# Fitting an antibody to a molybdopterin synthase sulfur carrier subunit

A binder gains by burying nonpolar surface, but any polar group buried with it needs a partner to replace the water it loses. The site studied here, on the molybdopterin synthase sulfur carrier subunit from Gammaproteobacteria, posed both demands: exposed aromatic rings lay beside loops rich in amides and charges.

Target sequence: MITVLFFAKYRELLGTEQLQLEAESFSSVRDIAQHLSQQGSEWHSIFEQANTMVAVNQKMAKLDSPIQDGDELAFFPPVTGG

Starting antibody Fv: VH: QVQLVQSGAEVKKPGSSVKVSCKASGYSSEVPIIHWVRQAPGQGLEWIGYIFPVINYIEYNQKFKDKATITADESTNTAYMELSSLRSEDTAVYYCARIGKKSSYWGQGTLVTVSS VL: DIQMTQSPSTLSASVGDRVTITCSASSSVSNLHWYQQKPGKAPKLLIYTTSKLASGVPARFSGSGSGTEFTLTISSLQPDDFATYYCHQNYGLRATFGQGTKVEVK

Predicted starting complex, target first:
Amino acid sequence: MITVLFFAKYRELLGTEQLQLEAESFSSVRDIAQHLSQQGSEWHSIFEQANTMVAVNQKMAKLDSPIQDGDELAFFPPVTGG
Amino acid sequence: QVQLVQSGAEVKKPGSSVKVSCKASGYSSEVPIIHWVRQAPGQGLEWIGYIFPVINYIEYNQKFKDKATITADESTNTAYMELSSLRSEDTAVYYCARIGKKSSYWGQGTLVTVSS
Amino acid sequence: DIQMTQSPSTLSASVGDRVTITCSASSSVSNLHWYQQKPGKAPKLLIYTTSKLASGVPARFSGSGSGTEFTLTISSLQPDDFATYYCHQNYGLRATFGQGTKVEVK
Repeated sequence: MITVLFFAKYRELLGTEQLQLEAESFSSVRDIAQHLSQQGSEWHSIFEQANTMVAVNQKMAKLDSPIQDGDELAFFPPVTGG
Repeated sequence: QVQLVQSGAEVKKPGSSVKVSCKASGYSSEVPIIHWVRQAPGQGLEWIGYIFPVINYIEYNQKFKDKATITADESTNTAYMELSSLRSEDTAVYYCARIGKKSSYWGQGTLVTVSS
Repeated sequence: DIQMTQSPSTLSASVGDRVTITCSASSSVSNLHWYQQKPGKAPKLLIYTTSKLASGVPARFSGSGSGTEFTLTISSLQPDDFATYYCHQNYGLRATFGQGTKVEVK
């Protein structure tokens, strides 16, 4: 299983804090993002944003980052301020 | 390696407040999520809450929502936890920690003693 | 939040004994972690993701389980293993710990 976490405005927009995905269907963050974007219009809007941030196992990651069974992904909005 | 260094022990009177600091050092590609955990004398570990400083996102254990205030200063890599309206049952060692999936880093702990 | 209940609360054992500690969650968790804590020290990660050994942890430690029931096993207790053990989960970053199991000298 892969755990996917959502933070800040993404939790409000999606109405969920997290979900579980079957690991066998996905090999990269991109695969997960593409799958999630198909869940509805609010999901699609999050993953169409070029600057949505992602972390894998609490390490900053990119769309082409590999994933494996037991991984935890976090999606969060771009850093504001600074 | 990440190291977490906490402020020193505190002795406080009931009704007062205390602010514990937790300074992170060492470079890491890890997202700097800082958890706070307490341990009363002879007791187990209780999670207080966490802060995700980069987006200023904070969650609390409901038990501590009206007791603890967690903040952070990214410019100094320091997280803070303030405890208000202290009572004798708030006497504990307070830890900050980065609790990852495959690794964890804990501060040395800060003893807060509340006595009248 | 997910409540974690450990059994036993205290366990008396001798060097060489096989020690088994159980952890029960109030709802299903995907992964469970185990921490070791010695007096006056911060907790140390022992087992992550139910069964994987953290760096530097001896092979006599093992973890198993799924759903709501999990087990930590020490195959042959060593003097360094007298400590308190906590199960831990942080699903959605909301951490909870079991109440602890103290393993002490018989």

All structures and binding effects described here came from computation, not experiment. Binder residues are marked HC (heavy chain) or LC (light chain) and numbered sequentially along each chain; unmarked residues are the target's. A script chose the replacements, and each candidate was built on the running best and compared with it.

## HC p.Val54Pro and LC p.Tyr91Asp

HC Val54, in CDR-H2, rested against Val79, while LC Tyr91, in CDR-L3, lay on Gln18 and Gln20 and hydrogen-bonded to the latter. Replacing both ranked lower than the starting design. No reliable binding geometry emerged. Proline may have strained its loop, or aspartate may have covered too little surface.

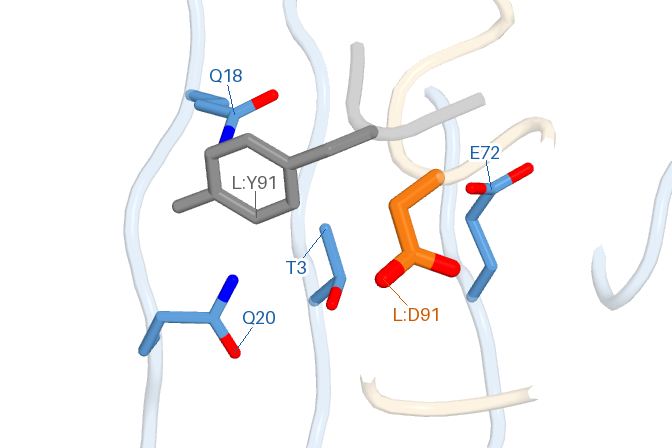
LC p.Tyr91Asp near Gln18 and Gln20, with the old side chain gray, the new one orange and target residues blue. Here and below, any dashes link polar atoms that lie close in one sampled model; the text goes by what most predictions agree on, which may be fewer bonds.

## HC p.Ile33Leu and HC p.Tyr50Met

HC Ile33, in CDR-H1, grazed Gln58, and HC Tyr50, in CDR-H2, leaned on Phe7. This candidate was predicted to bind more weakly. Its placement was uncertain, and although losing an aromatic partner for Phe7 was a plausible cost, neither replacement was tested alone.

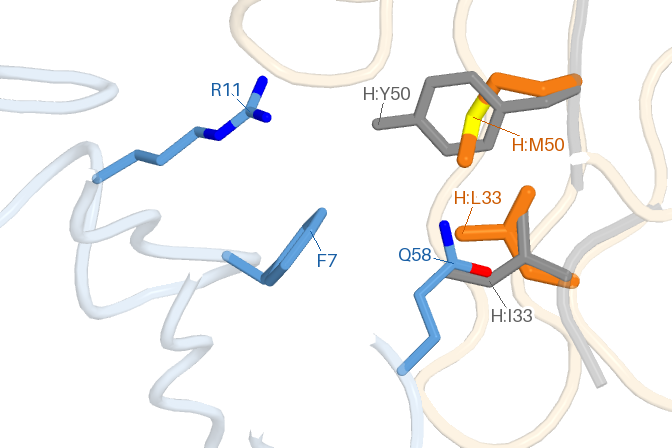
HC p.Ile33Leu and HC p.Tyr50Met with Phe7, Arg11 and Gln58.

## HC p.Gly100Leu

HC Gly100, in CDR-H3, hardly reached Gln58. With leucine there, computed binding stayed about level, and the starting design was kept. The new side chain and HC Ile33 both packed against Gln58, but HC Val31 stopped doing so, and LC Tyr91 lost its hydrogen bond to Gln20. Gains and losses apparently cancelled.

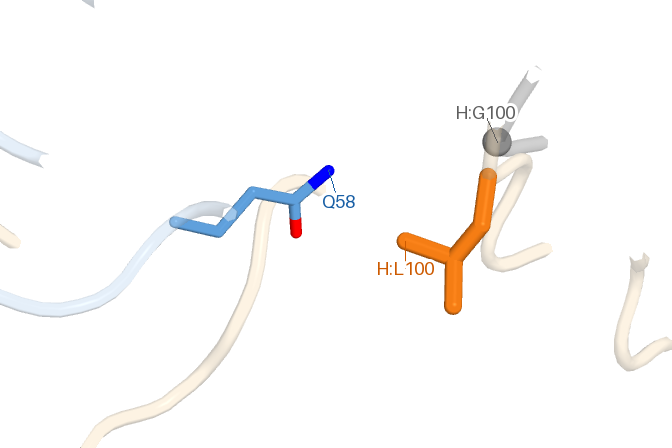
HC p.Gly100Leu beside Gln58.

## LC p.Tyr91Lys

This replacement removed the ring that covered Gln18 and Gln20, along with its hydrogen bond. The candidate scored below the running best and could not be positioned with confidence. Like aspartate earlier, lysine put a charge in place of a broad, flat side chain, which suggested that these strand residues were better matched by a neutral ring.

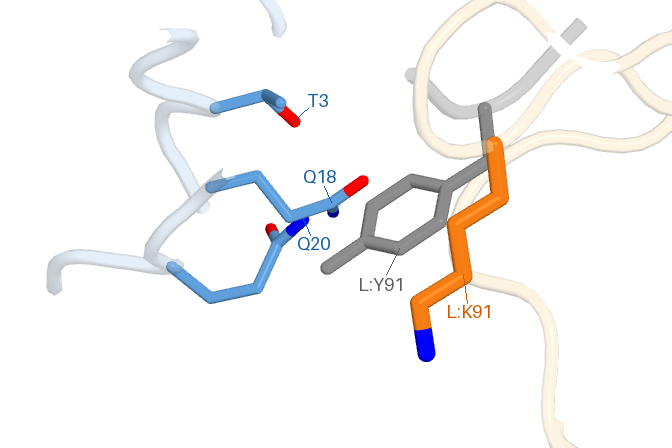
LC p.Tyr91Lys with Thr3, Gln18 and Gln20.

## HC p.Val31Ile

HC Val31, in CDR-H1, touched Gln58 and Met60 and formed a backbone-to-backbone hydrogen bond with Gln58. Isoleucine ranked about the same and was not adopted. It preserved those contacts and also reached Ala55 and Phe76. There was evidently room for the extra carbon, but the contacts did not explain why it brought no benefit.

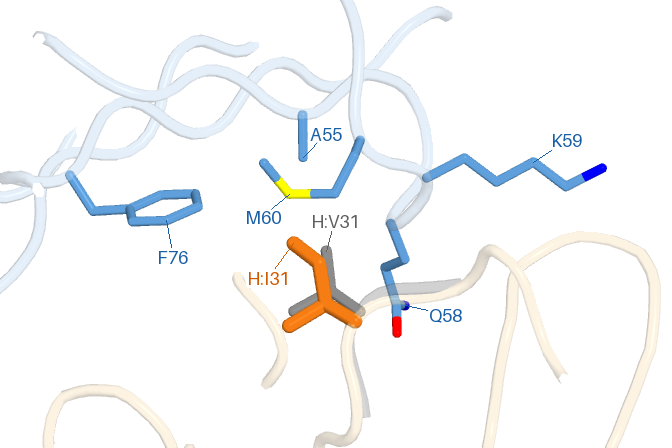
HC p.Val31Ile among Ala55, Gln58, Met60 and Phe76.

## HC p.Glu30Tyr

HC Glu30, also in CDR-H1, lay against Lys59. Tyrosine left predicted binding essentially unchanged, so the running best stood. In a shifted pose, the new residue spread over Gln58, Lys59 and Met60 and hydrogen-bonded to the Met60 backbone. HC Val31, however, lost its backbone bond and its packing on this loop, so the ring seemed mostly to take over its neighbour's role.

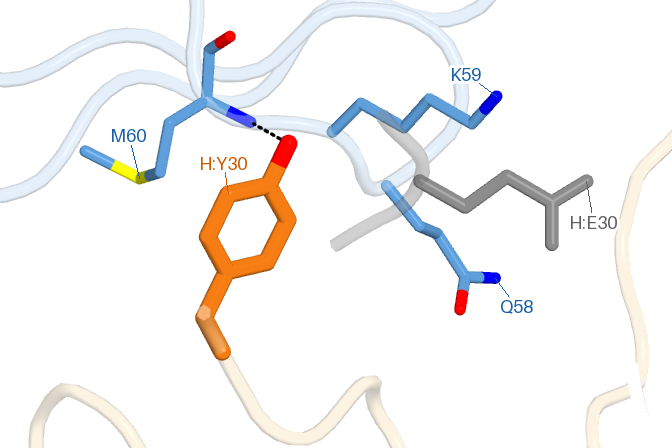
HC p.Glu30Tyr along Gln58, Lys59 and Met60.

## LC p.Leu93Thr

LC Leu93, in CDR-L3, made nonpolar contacts with Leu5 and Phe7. Computed binding went down with threonine, and the complex had no dependable arrangement. A shorter side chain bearing a hydroxyl was probably a poor match for these two greasy residues.

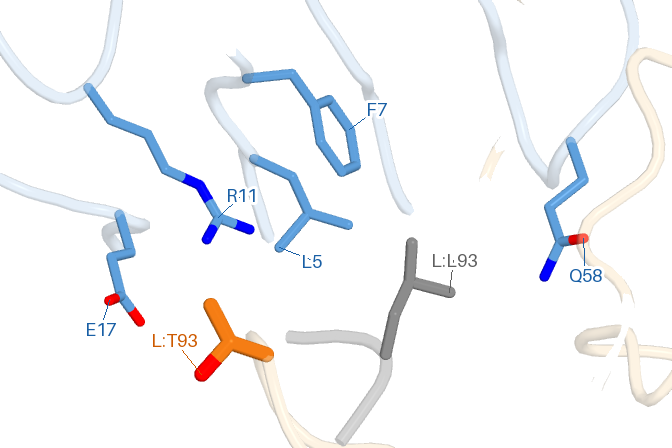
LC p.Leu93Thr near Leu5 and Phe7.

## LC p.Ser30Thr and LC p.Leu93Val

LC Ser30, in CDR-L1, had no consistent contact with the target, whereas LC Leu93 sat on Leu5 and Phe7. The pair of replacements ranked lower, with the docking unresolved. Valine is nonpolar but shares threonine's short, beta-branched shape, hinting that leucine's reach mattered, though the CDR-L1 replacement could also have contributed.

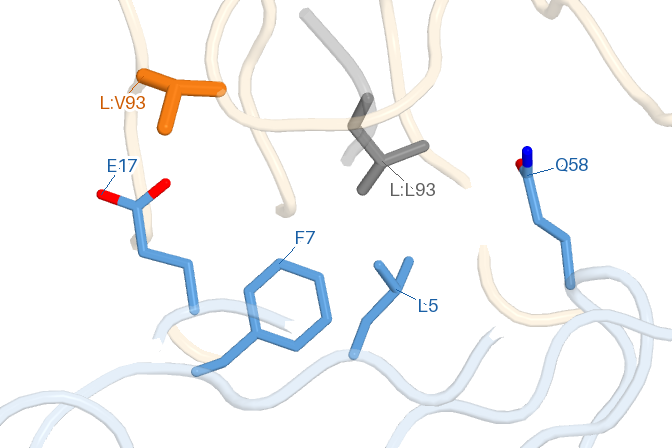
LC p.Leu93Val near Leu5 and Phe7.

## HC p.Phe52Leu

HC Phe52, in CDR-H2, packed against both Phe7 and Phe76. The leucine candidate was predicted to bind more weakly, and its orientation remained in doubt. Hydrophobicity alone appeared insufficient: a flat ring could probably engage the two target rings better than a smaller, branched chain.

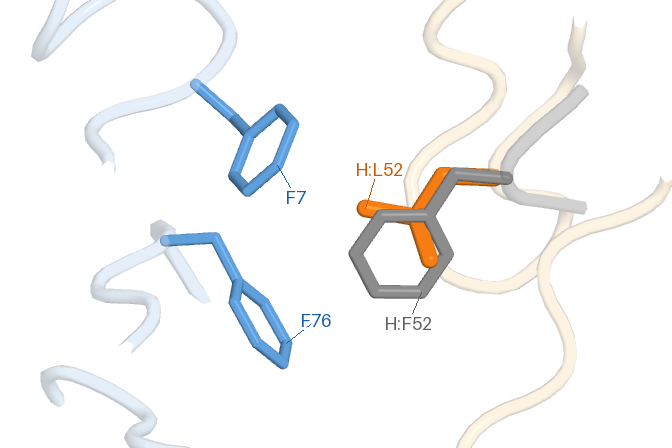
HC p.Phe52Leu with Phe7 and Phe76.

## HC p.Phe52Lys

The same ring, in contact with Phe7 and Phe76, was next exchanged for lysine. This candidate scored below the running best and gave no trustworthy pose. Lysine can interact with aromatic faces, but its charge is costly to bury. As with leucine, the missing ring was the simplest explanation.

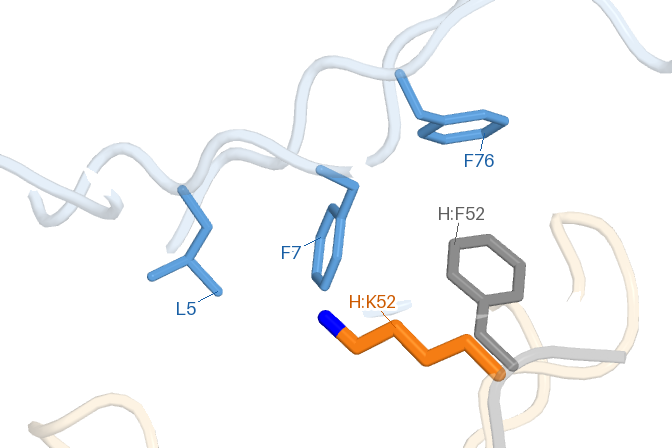
HC p.Phe52Lys with Leu5, Phe7 and Phe76.

## HC p.Ile99Phe and LC p.Gly92His

HC Ile99, in CDR-H3, hydrogen-bonded to Gln58 through its backbone, and LC Gly92, in CDR-L3, brushed Leu5 and Gln18. Together the replacements lowered computed binding. No clear complex was obtained; either ring might have crowded the interface.

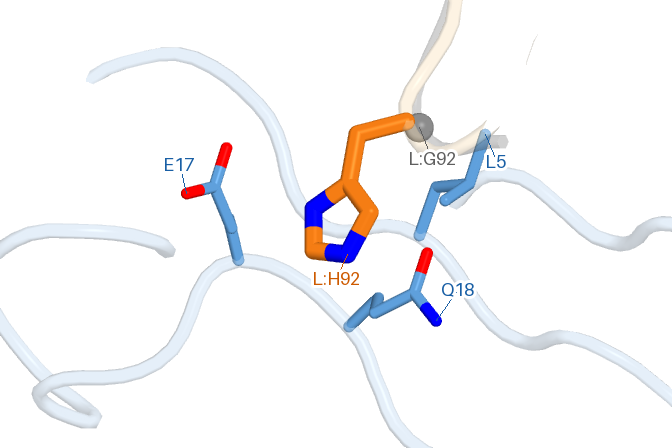
LC p.Gly92His near Leu5, Glu17 and Gln18.

## HC p.Glu30Asp and HC p.Pro32Ala

In CDR-H1, HC Glu30 rested on Lys59, and HC Pro32 had no lasting target contact. This candidate ranked far higher and became the running best.

HC Asp30 formed a salt bridge with Lys59, while HC Ala32 just reached Gln58. HC Ile33 gained a backbone hydrogen bond to Gln58, HC Val31 met Lys59 and HC Val54 met Phe76, although hydrogen bonds from HC Lys101 to Gly70 and LC Tyr91 to Gln20 disappeared. The shorter acid may have placed its charge better, and removing proline may have let the loop settle against the target. Their separate contributions remained unknown.

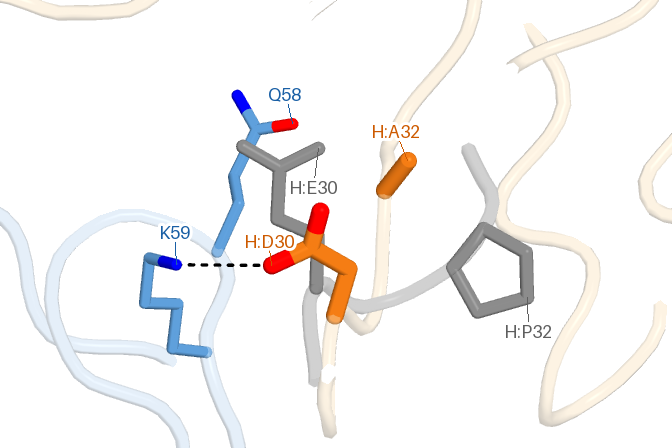
HC p.Glu30Asp and HC p.Pro32Ala beside Gln58 and Lys59.

## HC p.Arg98Tyr

HC Arg98, at the base of CDR-H3, packed on Gln58 and hydrogen-bonded to both its side chain and its backbone. With tyrosine, the design was predicted to bind more tightly, and the replacement was carried forward.

The pose shifted, and HC Tyr98 lay against Gln58 and Lys59 while hydrogen-bonding to the Asn57 backbone. HC Ala32 took over the backbone pairing with Gln58 from HC Val31, and HC Asp30 paired with the Met60 backbone. A neutral ring plausibly suited the neighbourhood of Lys59 better than another positive charge.

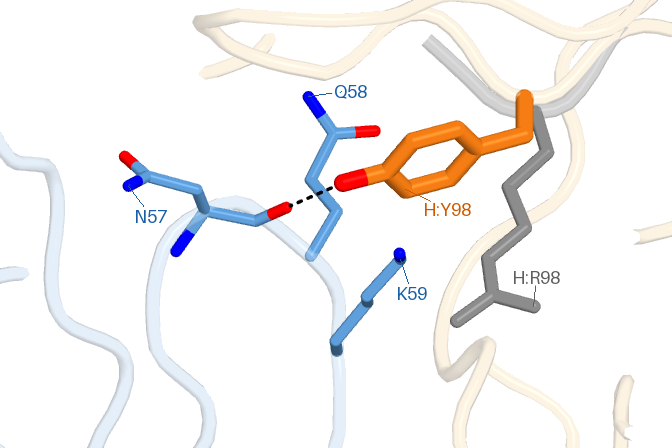
HC p.Arg98Tyr with Asn57, Gln58 and Lys59.

## HC p.Tyr57His

HC Tyr57, in CDR-H2, contacted Phe7 and Arg11 and hydrogen-bonded to the arginine. Computed binding went up with histidine, giving a new running best. The smaller ring stayed on Phe7 but released Arg11, which formed a salt bridge with HC Glu59, a pairing also seen in the starting design. Histidine may have left the arginine freer to meet its charged partner.

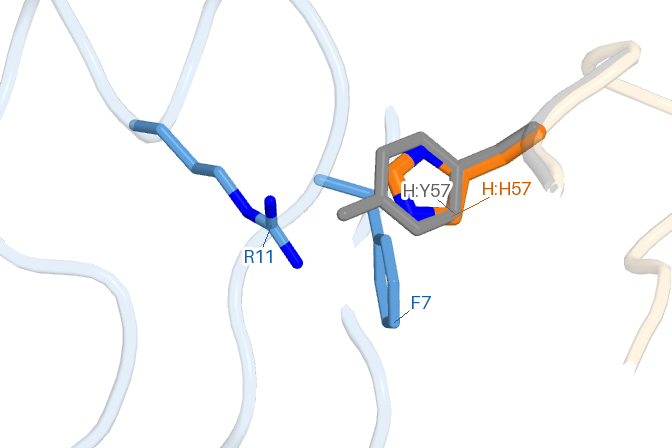
HC p.Tyr57His near Phe7 and Arg11.

## HC p.Lys101Asn

HC Lys101, in CDR-H3, now lay along Asn57, Gly70 and Asp71, with a hydrogen bond to the Asp69 backbone and a salt bridge to Asp71. The asparagine candidate ranked lower and was set aside. In an altered pose, HC Asn101 hydrogen-bonded to Thr3 and the Gly70 backbone and touched Glu72, while HC Asp30 and HC Ala32 lost their backbone pairings. A short, neutral amide apparently could not substitute for a long cation beside this acidic loop.

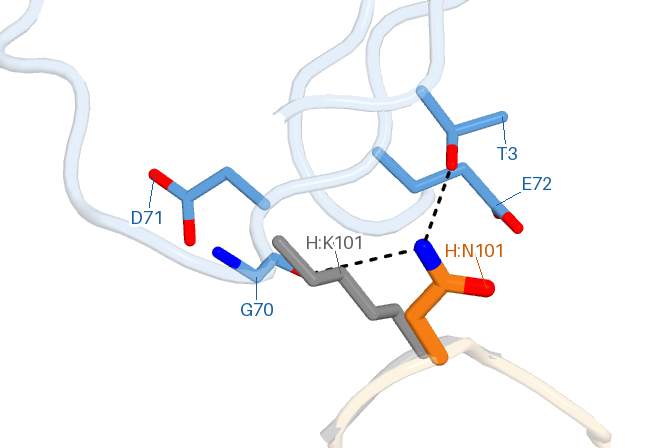
HC p.Lys101Asn with Thr3, Gly70, Asp71 and Glu72.

## LC p.Gly92Glu

LC Gly92 made only glancing contact with Leu5, Gln18 and Glu72. Glutamate scored far below the running best. It merely skimmed Gln18, the binder moved, and the backbone bonds of HC Asp30 and HC Ala32 were lost. Together with the earlier histidine candidate, this suggested little tolerance for bulk here, perhaps compounded by repulsion from Glu72.

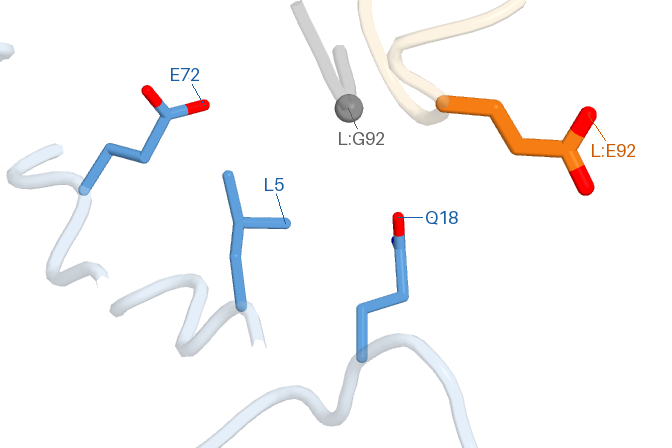
LC p.Gly92Glu with Leu5, Gln18 and Glu72.

## The resulting design

The best design overall carried HC p.Glu30Asp, p.Pro32Ala, p.Tyr57His and p.Arg98Tyr, with the light chain unchanged. It ranked far higher than the start, and its interface was predicted with confidence.

Final sequences: VH: QVQLVQSGAEVKKPGSSVKVSCKASGYSSDVAIIHWVRQAPGQGLEWIGYIFPVINHIEYNQKFKDKATITADESTNTAYMELSSLRSEDTAVYYCAYIGKKSSYWGQGTLVTVSS VL: DIQMTQSPSTLSASVGDRVTITCSASSSVSNLHWYQQKPGKAPKLLIYTTSKLASGVPARFSGSGSGTEFTLTISSLQPDDFATYYCHQNYGLRATFGQGTKVEVK

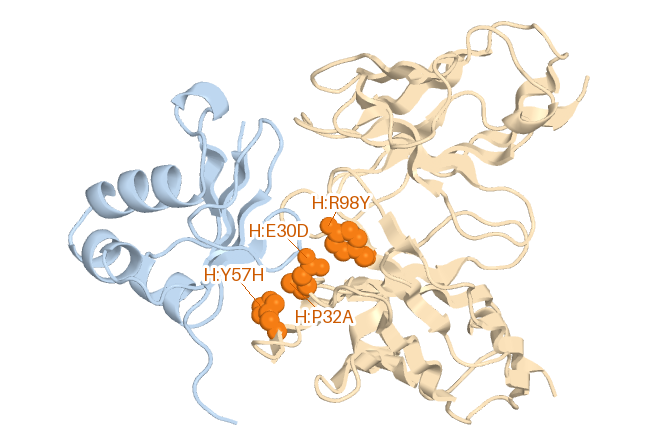
The whole final complex, with the target pale blue, the binder pale orange and side chains that differ from the start as orange spheres.

## What this target wants from a binder

On the nonpolar patch of Leu5, Phe7, Phe76 and Val79, the predictions favored an aromatic ring at HC 52 and leucine's reach at LC 93, supported by HC Val54 and HC Ile55. Along the Asn57 to Met60 loop, they favored backbone pairing from CDR-H1, with aspartate at HC 30 and alanine at HC 32 taken together, and a neutral, hydrogen-bonding ring at HC 98.

Around the edges, the preferred arrangement had HC His57 on Phe7, HC Glu59 opposite Arg11, HC Lys101 opposite Asp71, and LC Tyr91 across Gln18 and Gln20. The predictions argued against shortening LC Leu93, removing the ring at HC 52, placing a charge at LC 91, neutralizing HC Lys101 or enlarging LC Gly92. Simply adding bulk at HC 30, 31 or 100 brought new contacts but no computed gain.